User: A phenylalanine sits amid leucines and lysines on the helical face of my target, the STAS/SEC14 domain-containing protein from Mycobacteroides abscessus.

Target: MIDGIAIDCGWLIELEDADYDELLAAFELVKRMLEADVRLLIDHEGHIIGEYSKYMTDMKHGKALLKKLLASCTSYVSGTPSGTCKAGLDADAFDPSDRPYIAVAQNGNGIYITHEEKHLTQARCAKVAKHCNVTIASTADIPALLTK

Starting minibinder: GSRRDAFRFLIRLLYLLPKTNMSDDDYEIIFDLILNGDPAELPELYEELQGMSPSERIAALKERGARLNRGSQ

This is the structural model for those sequences.
């Protein structure tokens, strides 16, 4: 059972061009999070909120979803990965700007959702799962992760 | 069942709405109705909307959403 979800900023931005099935899946995710108290994970250090704020004007669907989660369904946790997780991210040259999402997922007993293809490769997902105990998922994977 | 069908229908209406003709505030009102409205009332709303034109549906959704917000005060 997961307690939270770290949501990649790009995932929210891409909702503006989503087809119906993708938009439906996003609404179902937020509805299930609210119903099950699965929380949006934000780092205390402010990196994630800073990124959301930078791109807020590029969103309409994503802004509405984000505002709802921030108002009702958010946990603030450390954006600092464990030493083992950090070493694994360093070894994989994991993008520094995206590491706060992995860290809050680790520290909040959560997952990281993204559409970024470089993060969704089998090799990267396996390394992050092994070193950080964090699942990286796409929208298609979310229904199975929340039904448990 | 009918609640899931109503939810899917309302998301489809939101997806098809002319984005340039709806203010952010109106969008958020309808958005909140879909996410925070009583799920048991969604099938009634769904049936109400079936007989309406697109412009009538937008107006009804905004009215129902506004009613929800007033009822929460």
């Amino acid at each position: 059972m997961i307690d939270g979800i770290a949501i990649d900023c790009g995932w929210l931005i891409e909702l503006e061009d989503a087809d119906y099935d993708e938009l439906l899946a996003a609404f179902e995710l937020v509805k299930r999070m609210l119903e099950a108290d699965v929380r949006l994970l934000i780092d205390h250090e402010g990196h994630i909120i800073g990124e959301y704020s930078k791109y807020m004007t590029d969103m309409k669907h994503g802004k509405a979803l984000l505002k709802k989660l921030l108002a009702s369904c958010t946990s603030y946790v450390s954006g600092t990965p464990s030493g083992t997780c950090k070493a694994g991210l360093d070894a994989d040259a994991f993008d520094p700007s995206d590491r706060p999402y992995i860290a809050v997922a680790q520290n909040g007993n959560g997952i990281y959702i993204t559409h970024e293809e470089k993060h969704l490769t089998q090799a990267r997902c396996a390394k992050v799962a092994k070193h950080c105990n964090v699942t990286i998922a796409s929208t298609a994977d979310i229904p199975a992760l929340l039904t448990k | 069942g009918s609640r899931r069908d109503a939810f899917r229908f309302l998301i489809r209406l939101l997806y098809l709405l002319p984005k340039t003709n709806m203010s952010d505030d109106d969008y958020e009102i309808i958005f909140d109705l879909i996410l925070n409205g009583d799920p048991a009332e969604l099938p009634e709303l769904y049936e109400e909307l079936q007989g309406m034109s697109p412009s009538e549906r937008i107006a009804a959704l905004k009215e129902r959403g506004a009613r929800l917000n007033r009822g929460s005060q």

How do they meet?

Expert: That residue, target Phe27, lies between the binder's first and second helices. The first also covers target Tyr20, Leu23 and Leu24, while the second runs along the stretch from target Lys60 to Lys68. Every structure and binding effect here is computed, not measured. Changes are always to the binder, and each variant is built on and compared with the current lead, initially the starting design.

User: Does p.Tyr15His/p.Asp25Glu make the binder less effective?

Expert: Yes, it is predicted to be less effective. In the first helix, Tyr15 rests against target Asp19, Tyr20 and Leu23, and the smaller histidine loses Leu23. Position 25, in the second helix, has no lasting target contact either way. The lost packing may matter, but the two changes cannot be separated here.

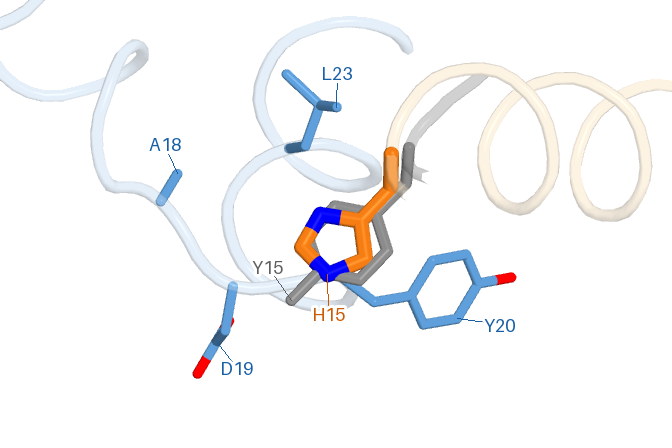
Position 15 in p.Tyr15His near target Asp19, Tyr20 and Leu23, with the old side chain gray, the new one orange and target residues blue. Only one of the repeated predictions is pictured each time, with dashes for its possible hydrogen bonds; the description keeps to bonds found in a majority of the models.

User: Does binding survive p.Tyr15Gln intact?

Expert: No, predicted binding weakens. Glutamine keeps target Tyr20 and Leu23 and hydrogen-bonds to the backbone of target Ala18, but gives up Asp19. Binder Tyr27 also loses target Ala64. The new bond apparently cannot replace a flat ring's packing.

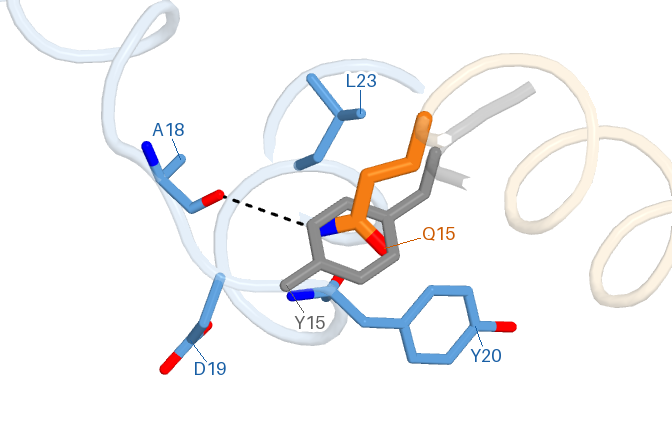
The p.Tyr15Gln change beside target Ala18, Asp19, Tyr20 and Leu23.

User: Tell me whether p.Phe7Tyr loses or gains affinity.

Expert: It loses predicted affinity. Phe7, in the first helix, lies against target Leu24, Phe27, Glu28 and Lys31. Tyrosine retains only the charged pair, and binder Leu35 also parts from target Phe27. The added hydroxyl probably suits this oily patch poorly.

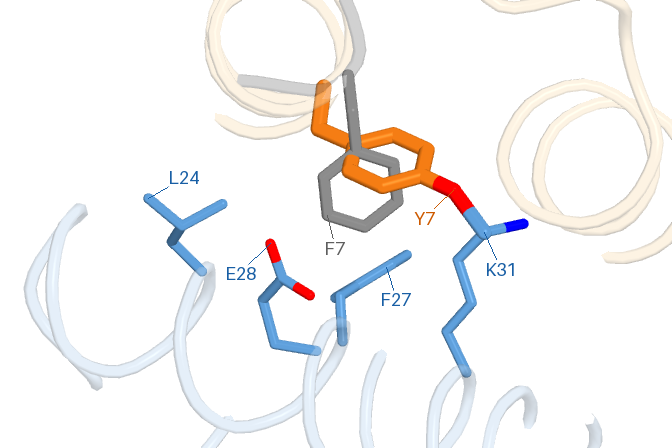
The p.Phe7Tyr change among target Leu24, Phe27, Glu28 and Lys31.

User: Classify p.Arg12Phe/p.Tyr15Lys as affinity-enhancing, affinity-reducing or neutral.

Expert: Strongly affinity-reducing, by prediction. Both original side chains lean on target Tyr20 from the first helix. The variant has no reliable bound arrangement, so its contacts are unknown and neither change can be singled out.

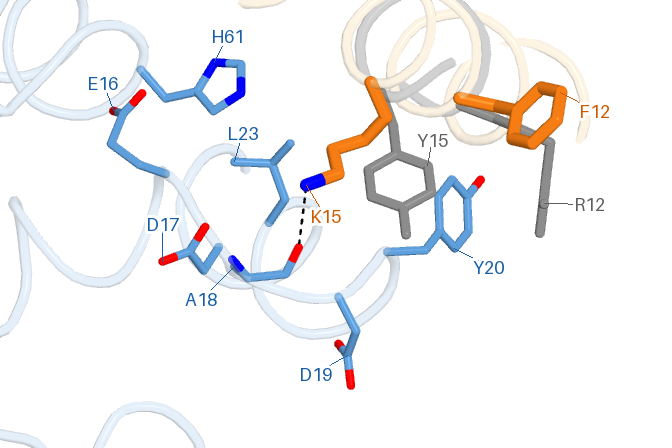
The p.Arg12Phe/p.Tyr15Lys changes near target Asp19, Tyr20 and Leu23.

User: p.Phe31Tyr/p.Leu35Glu: keep or toss?

Expert: Toss; predicted binding is far worse. In the second helix, Phe31 fits among target Phe27, Ala64, Leu65 and Lys68, while Leu35 covers target Phe27 and Lys31. The variant cannot be placed with confidence. Bringing a hydroxyl and a charge onto this hydrophobic surface is plausibly costly.

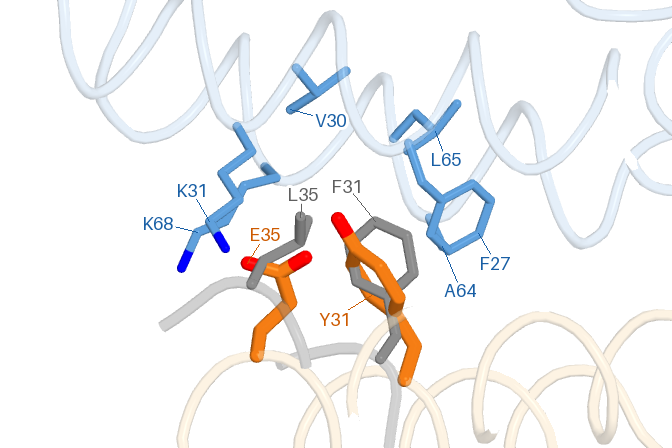
The p.Phe31Tyr/p.Leu35Glu changes near target Phe27, Lys31, Ala64 and Leu65.

User: Does p.Ser2Pro/p.Phe31Met make the binder less effective?

Expert: No, it is predicted to be more effective, and it becomes the current lead. Methionine keeps target Phe27, Ala64, Leu65 and Lys68, perhaps fitting them more easily with its flexible chain. Target Lys68 trades a hydrogen bond with binder Asn36 for a salt bridge with binder Asp32. Position 2 stays clear of the target, though proline could help start the first helix, so credit remains undivided.

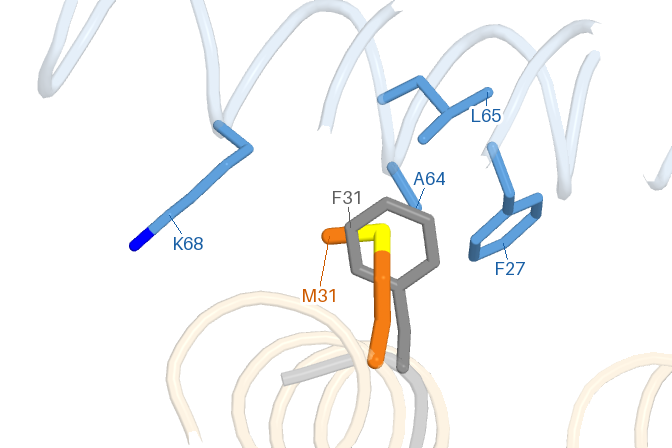
The p.Phe31Met change among target Phe27, Ala64, Leu65 and Lys68.

User: Does binding come through p.Leu14Phe intact?

Expert: No, it weakens in the prediction. Either side chain reaches target Phe27 from the first helix, but with phenylalanine, binder Leu35 shifts from target Phe27 to Lys68, and binder Met31 loses Lys68. The larger ring may crowd its neighbors.

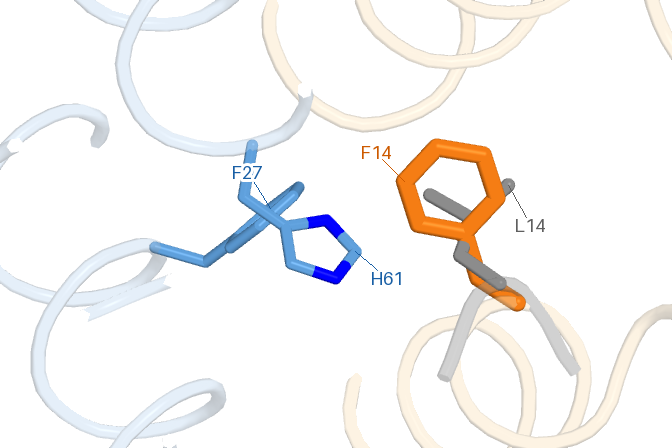
The p.Leu14Phe change near target Phe27 and His61.

User: Does p.Ser23Glu/p.Leu35Lys lose or gain affinity?

Expert: It loses a great deal of predicted affinity. Ser23, in the loop between the helices, only grazes target Lys60, whereas Leu35 nestles against target Phe27, Lys31 and Leu34. No dependable complex emerges. A positive charge on an oily patch flanked by lysines is the likelier culprit, though it is not tested alone.

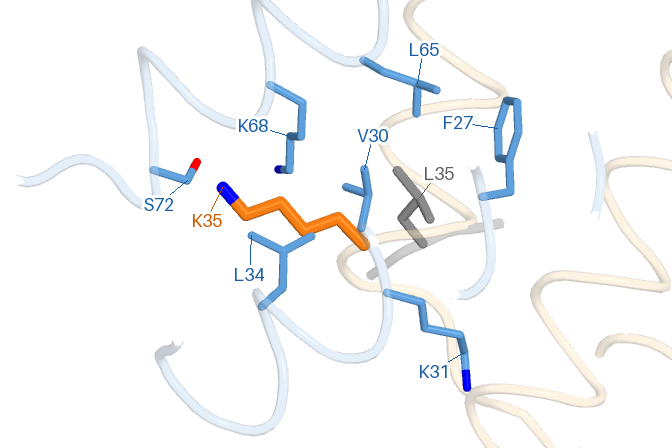
The p.Leu35Lys change, laid onto the earlier design's pose, near target Phe27, Lys31 and Leu34.

User: How would you classify p.Glu28Asn?

Expert: Affinity-reducing, according to the prediction. Binder Glu28, in the second helix, lies along target Lys67 and forms a salt bridge with it. Asparagine, shorter and uncharged, loses both interactions and merely brushes target Ala64, suggesting that reach, charge or both matter.

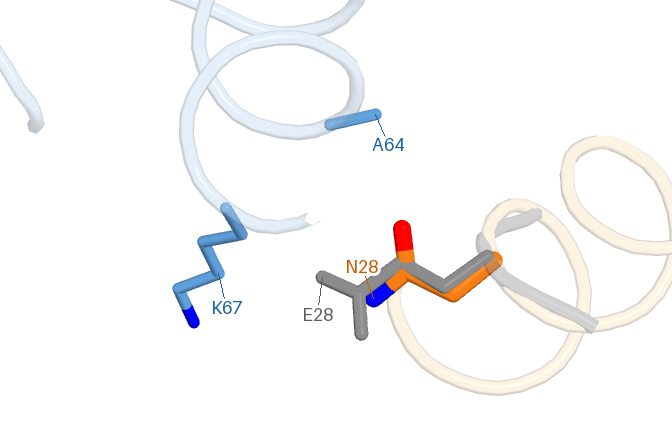
The p.Glu28Asn change near target Ala64 and Lys67.

User: Keep or toss p.Tyr15Lys/p.Leu35Trp?

Expert: Toss; computed binding falls sharply, leaving no trustworthy arrangement to inspect. Lysine replaces the ring lying on target Asp19, Tyr20 and Leu23, while tryptophan adds considerable bulk where leucine meets target Phe27, Lys31 and Leu34. Either could be disruptive.

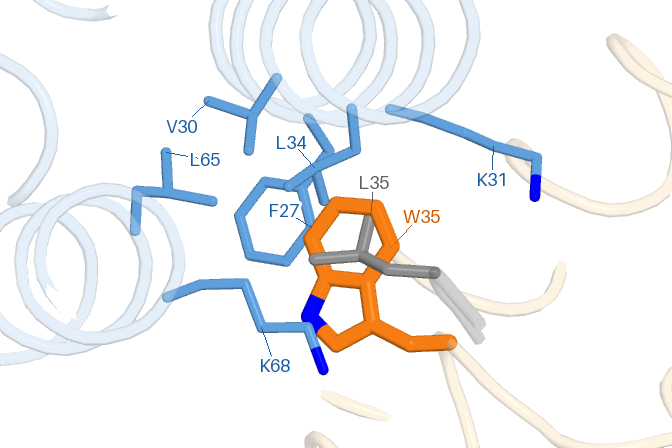
The p.Leu35Trp change near target Phe27, Lys31 and Leu34.

User: Is the binder less effective with p.Tyr15Pro/p.Leu35Phe?

Expert: Yes, far less effective in the prediction. Proline keeps only target Leu23, abandoning Asp19 and Tyr20, and may distort the helix. Phe35 loses target Leu34 but spreads over Phe27, Val30, Lys31, Leu65 and Lys68. Binder Arg8 gains a salt bridge to target Glu28 and binder Ile34 reaches target Phe27, while binder Glu28 and Met31 lose packing on target Lys67 and Lys68, respectively. New contacts evidently need not mean a better fit.

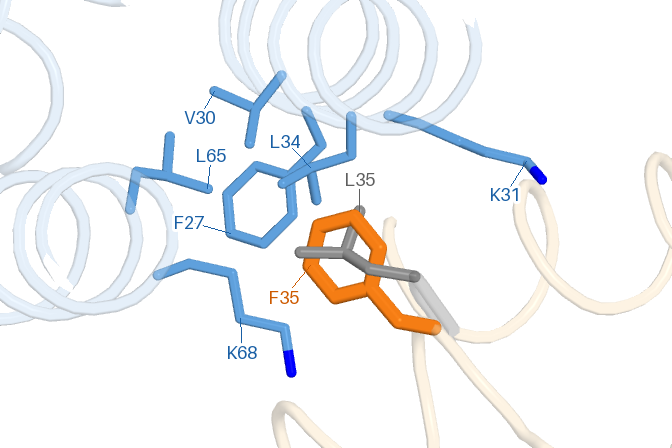
The p.Leu35Phe change among target Phe27, Val30, Lys31, Leu65 and Lys68.

User: Does binding survive p.Arg8Ile intact?

Expert: No, it is expected to weaken. This first-helix position keeps its backbone hydrogen bond to target Tyr20 and its packing on Leu24. However, binder Ile11 loses target Leu23, and binder Met31 loses target Lys68. The branched side chain may subtly alter how the binder sits.

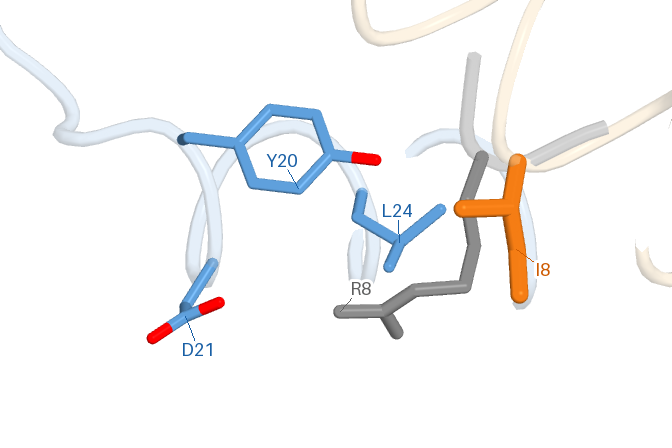
The p.Arg8Ile change near target Tyr20, Asp21 and Leu24.

User: Tell me whether p.Arg8Gln/p.Asn36Arg loses or gains affinity.

Expert: It loses predicted affinity. Gln8 preserves the contacts with target Tyr20 and Leu24, but binder Leu35 slips off target Phe27. At the second helix's end, Asn36 skims target Leu34 and Lys68, and arginine skims only Lys68. Removing a positive charge near target acids, or adding one near a lysine, could each contribute.

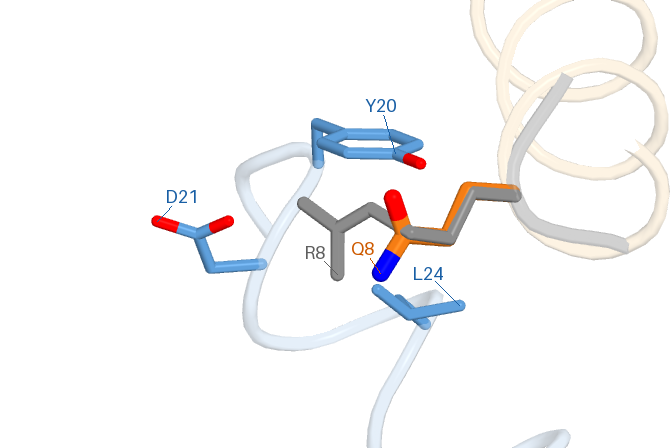
The p.Arg8Gln change near target Tyr20, Asp21 and Leu24.

User: Classify p.Arg3Phe/p.Asp32Asn for me.

Expert: Affinity-enhancing, as predicted, so it becomes the current lead. Arg3, early in the first helix, has no stable target contact, whereas phenylalanine lies against target Lys31. Binder Leu35 gains packing on target Val30 and a backbone hydrogen bond to Lys31. In the second helix, Asn32 gives up the salt bridge and only grazes target Lys68. The added packing may outweigh that loss, but neither change is isolated.

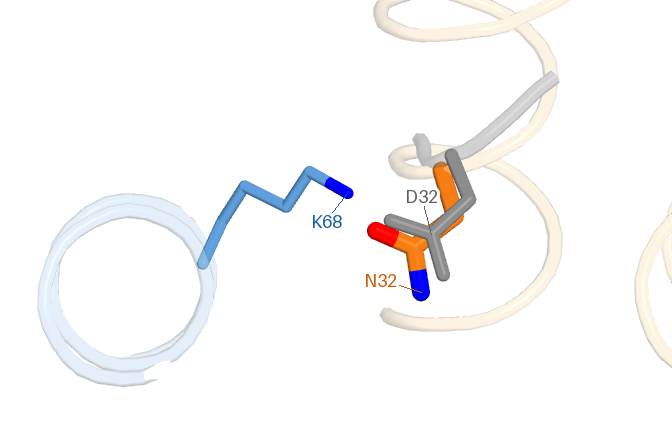
The p.Asp32Asn change beside target Lys68.

User: p.Tyr15His on its own: keep or toss?

Expert: Either; predicted binding is about the same, and the current lead retains tyrosine. Here histidine holds target Asp19, Tyr20 and Leu23 and adds hydrogen bonds to the backbone of Ala18 and Tyr20. A smaller ring can apparently serve. The earlier histidine variant had a different background and also carried p.Asp25Glu, so the cause of its loss stays uncertain.

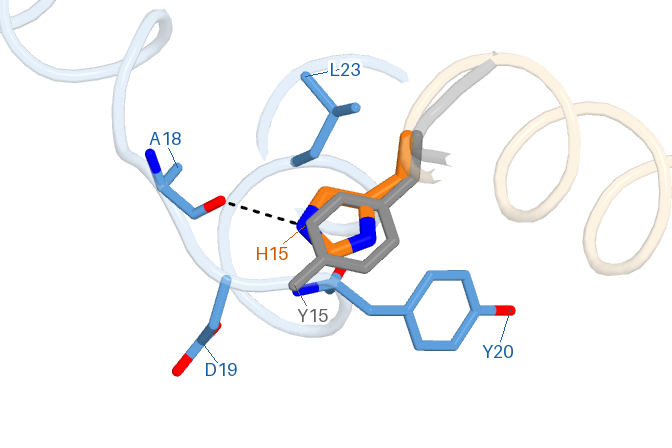
The p.Tyr15His change beside target Ala18, Asp19, Tyr20 and Leu23.

User: Does p.Met31Tyr make the binder less effective?

Expert: Yes, modelled binding is weaker. Tyrosine keeps target Phe27 and Ala64 but leaves Leu65 and Lys68 for Lys60 and His61, hydrogen-bonding to His61. Binder Ile34 and Leu35 gain target Phe27 and Lys68, respectively. Meanwhile binder Phe3 loses target Lys31, binder Lys19 its salt bridge to target Glu16, and binder Met22 its backbone bond to target Lys60. Satisfying the hydroxyl seems to unsettle the wider interface.

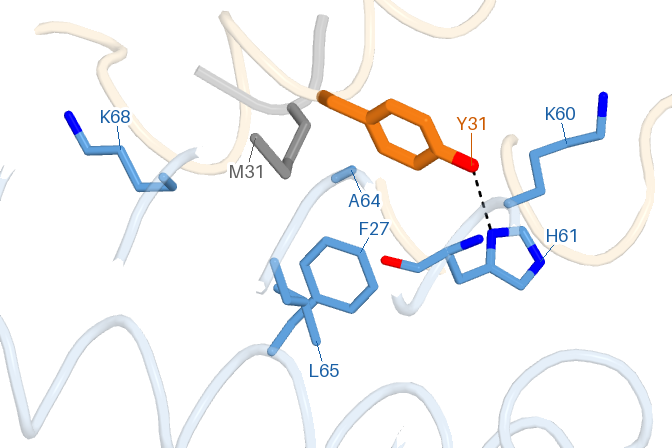
The p.Met31Tyr change among target Phe27, Lys60, His61, Ala64 and Leu65.

User: Does binding survive p.Ile11Val intact?

Expert: Yes, and it is predicted to improve, making this the current lead. In the middle of the first helix, valine keeps isoleucine's contacts with target Tyr20, Leu23, Leu24 and Phe27, and binder Ile34 now reaches Phe27 too. Trimming one carbon may let the helices settle more snugly.

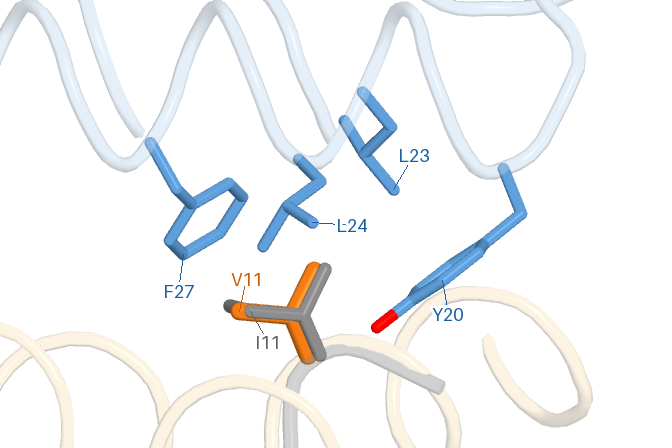
The p.Ile11Val change among target Tyr20, Leu23, Leu24 and Phe27.

User: Does p.Val11Ala/p.Glu28Asp lose or gain affinity?

Expert: Predicted affinity drops steeply, and the binder has no convincing placement. Alanine may leave a gap against target Tyr20, Leu23, Leu24 and Phe27, while aspartate keeps its charge but may fall short of target Lys67. Their separate costs are unknown.

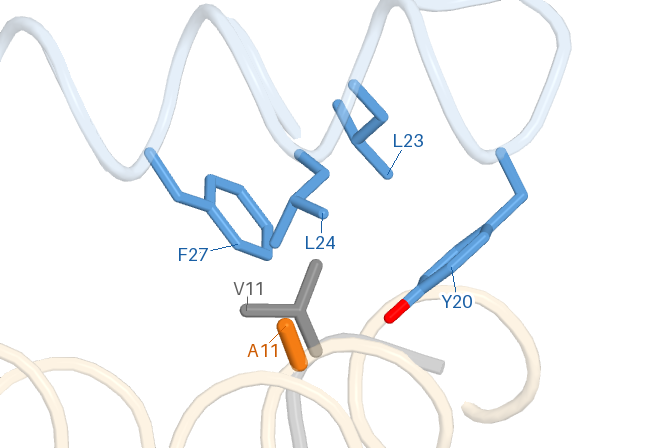
The p.Val11Ala change near target Tyr20, Leu23, Leu24 and Phe27.

User: How would you classify p.Gly1Ser/p.Gly37Ala?

Expert: Affinity-enhancing in the prediction, and both changes carry forward. Position 1, at the binder's tip, makes no lasting target contact before or after. Ala37, in the loop following the second helix, just brushes target Lys31, which glycine does not. These contacts hardly explain the gain; replacing flexible glycines might steady the binder.

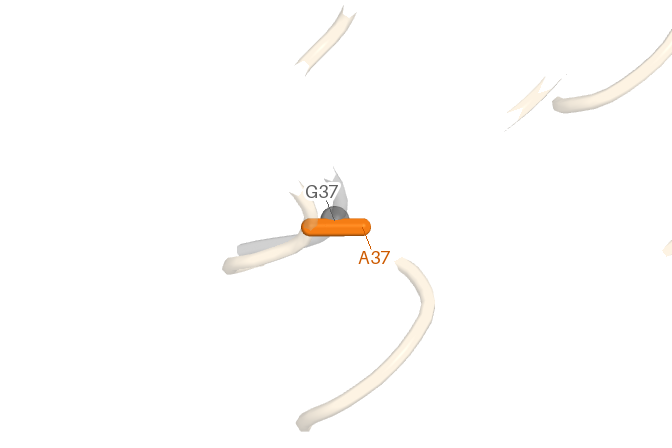
The p.Gly37Ala change, with no target residue close enough to be drawn.

User: Which design comes out best overall?

Expert: The one carrying p.Gly1Ser/p.Ser2Pro/p.Arg3Phe/p.Ile11Val/p.Phe31Met/p.Asp32Asn/p.Gly37Ala. It is predicted to bind far better than the start, with a confidently modelled interface.

Final sequence: SPFRDAFRFLVRLLYLLPKTNMSDDDYEIIMNLILNADPAELPELYEELQGMSPSERIAALKERGARLNRGSQ

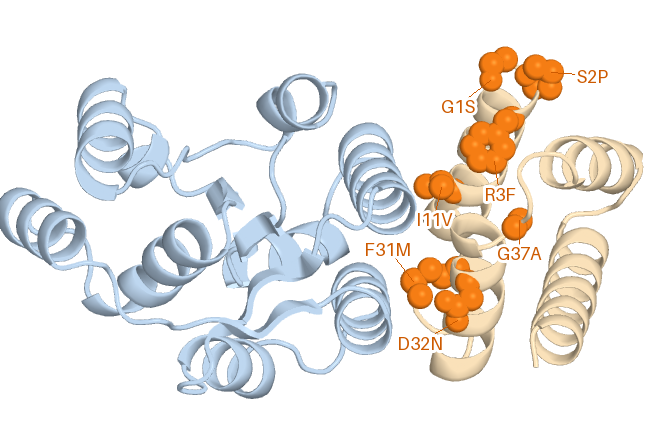
The final complex, with the target pale blue, the binder pale orange and side chains that differ from the start as orange spheres.

User: What does this target want from a binder?

Expert: The predictions favor a closely fitted hydrophobic cluster around target Phe27, made of binder Phe7, Val11, Leu14, Met31, Ile34 and Leu35. Valine outdoes isoleucine at 11, leucine outdoes phenylalanine at 14, and flexible methionine appears to suit 31. Binder position 15 favors a ring, tyrosine or histidine, beside target Tyr20, which binder Arg8 and Arg12 also contact.

Around that core, the favored design meets the target's lysines. Binder Glu28 and Asp24 form salt bridges with Lys67 and Lys60, binder Asn32 and Asn36 hydrogen-bond to Lys68, and binder Phe3 covers Lys31. Binder Tyr27 packs against and hydrogen-bonds to target His61.

The predictions argue against tyrosine at binder positions 7 and 31, extra bulk at 14, replacing Arg8 and shortening Glu28. Charged or aromatic residues at 35, lysine or proline at 15, and alanine at 11 also look best avoided, although each appears only alongside another change.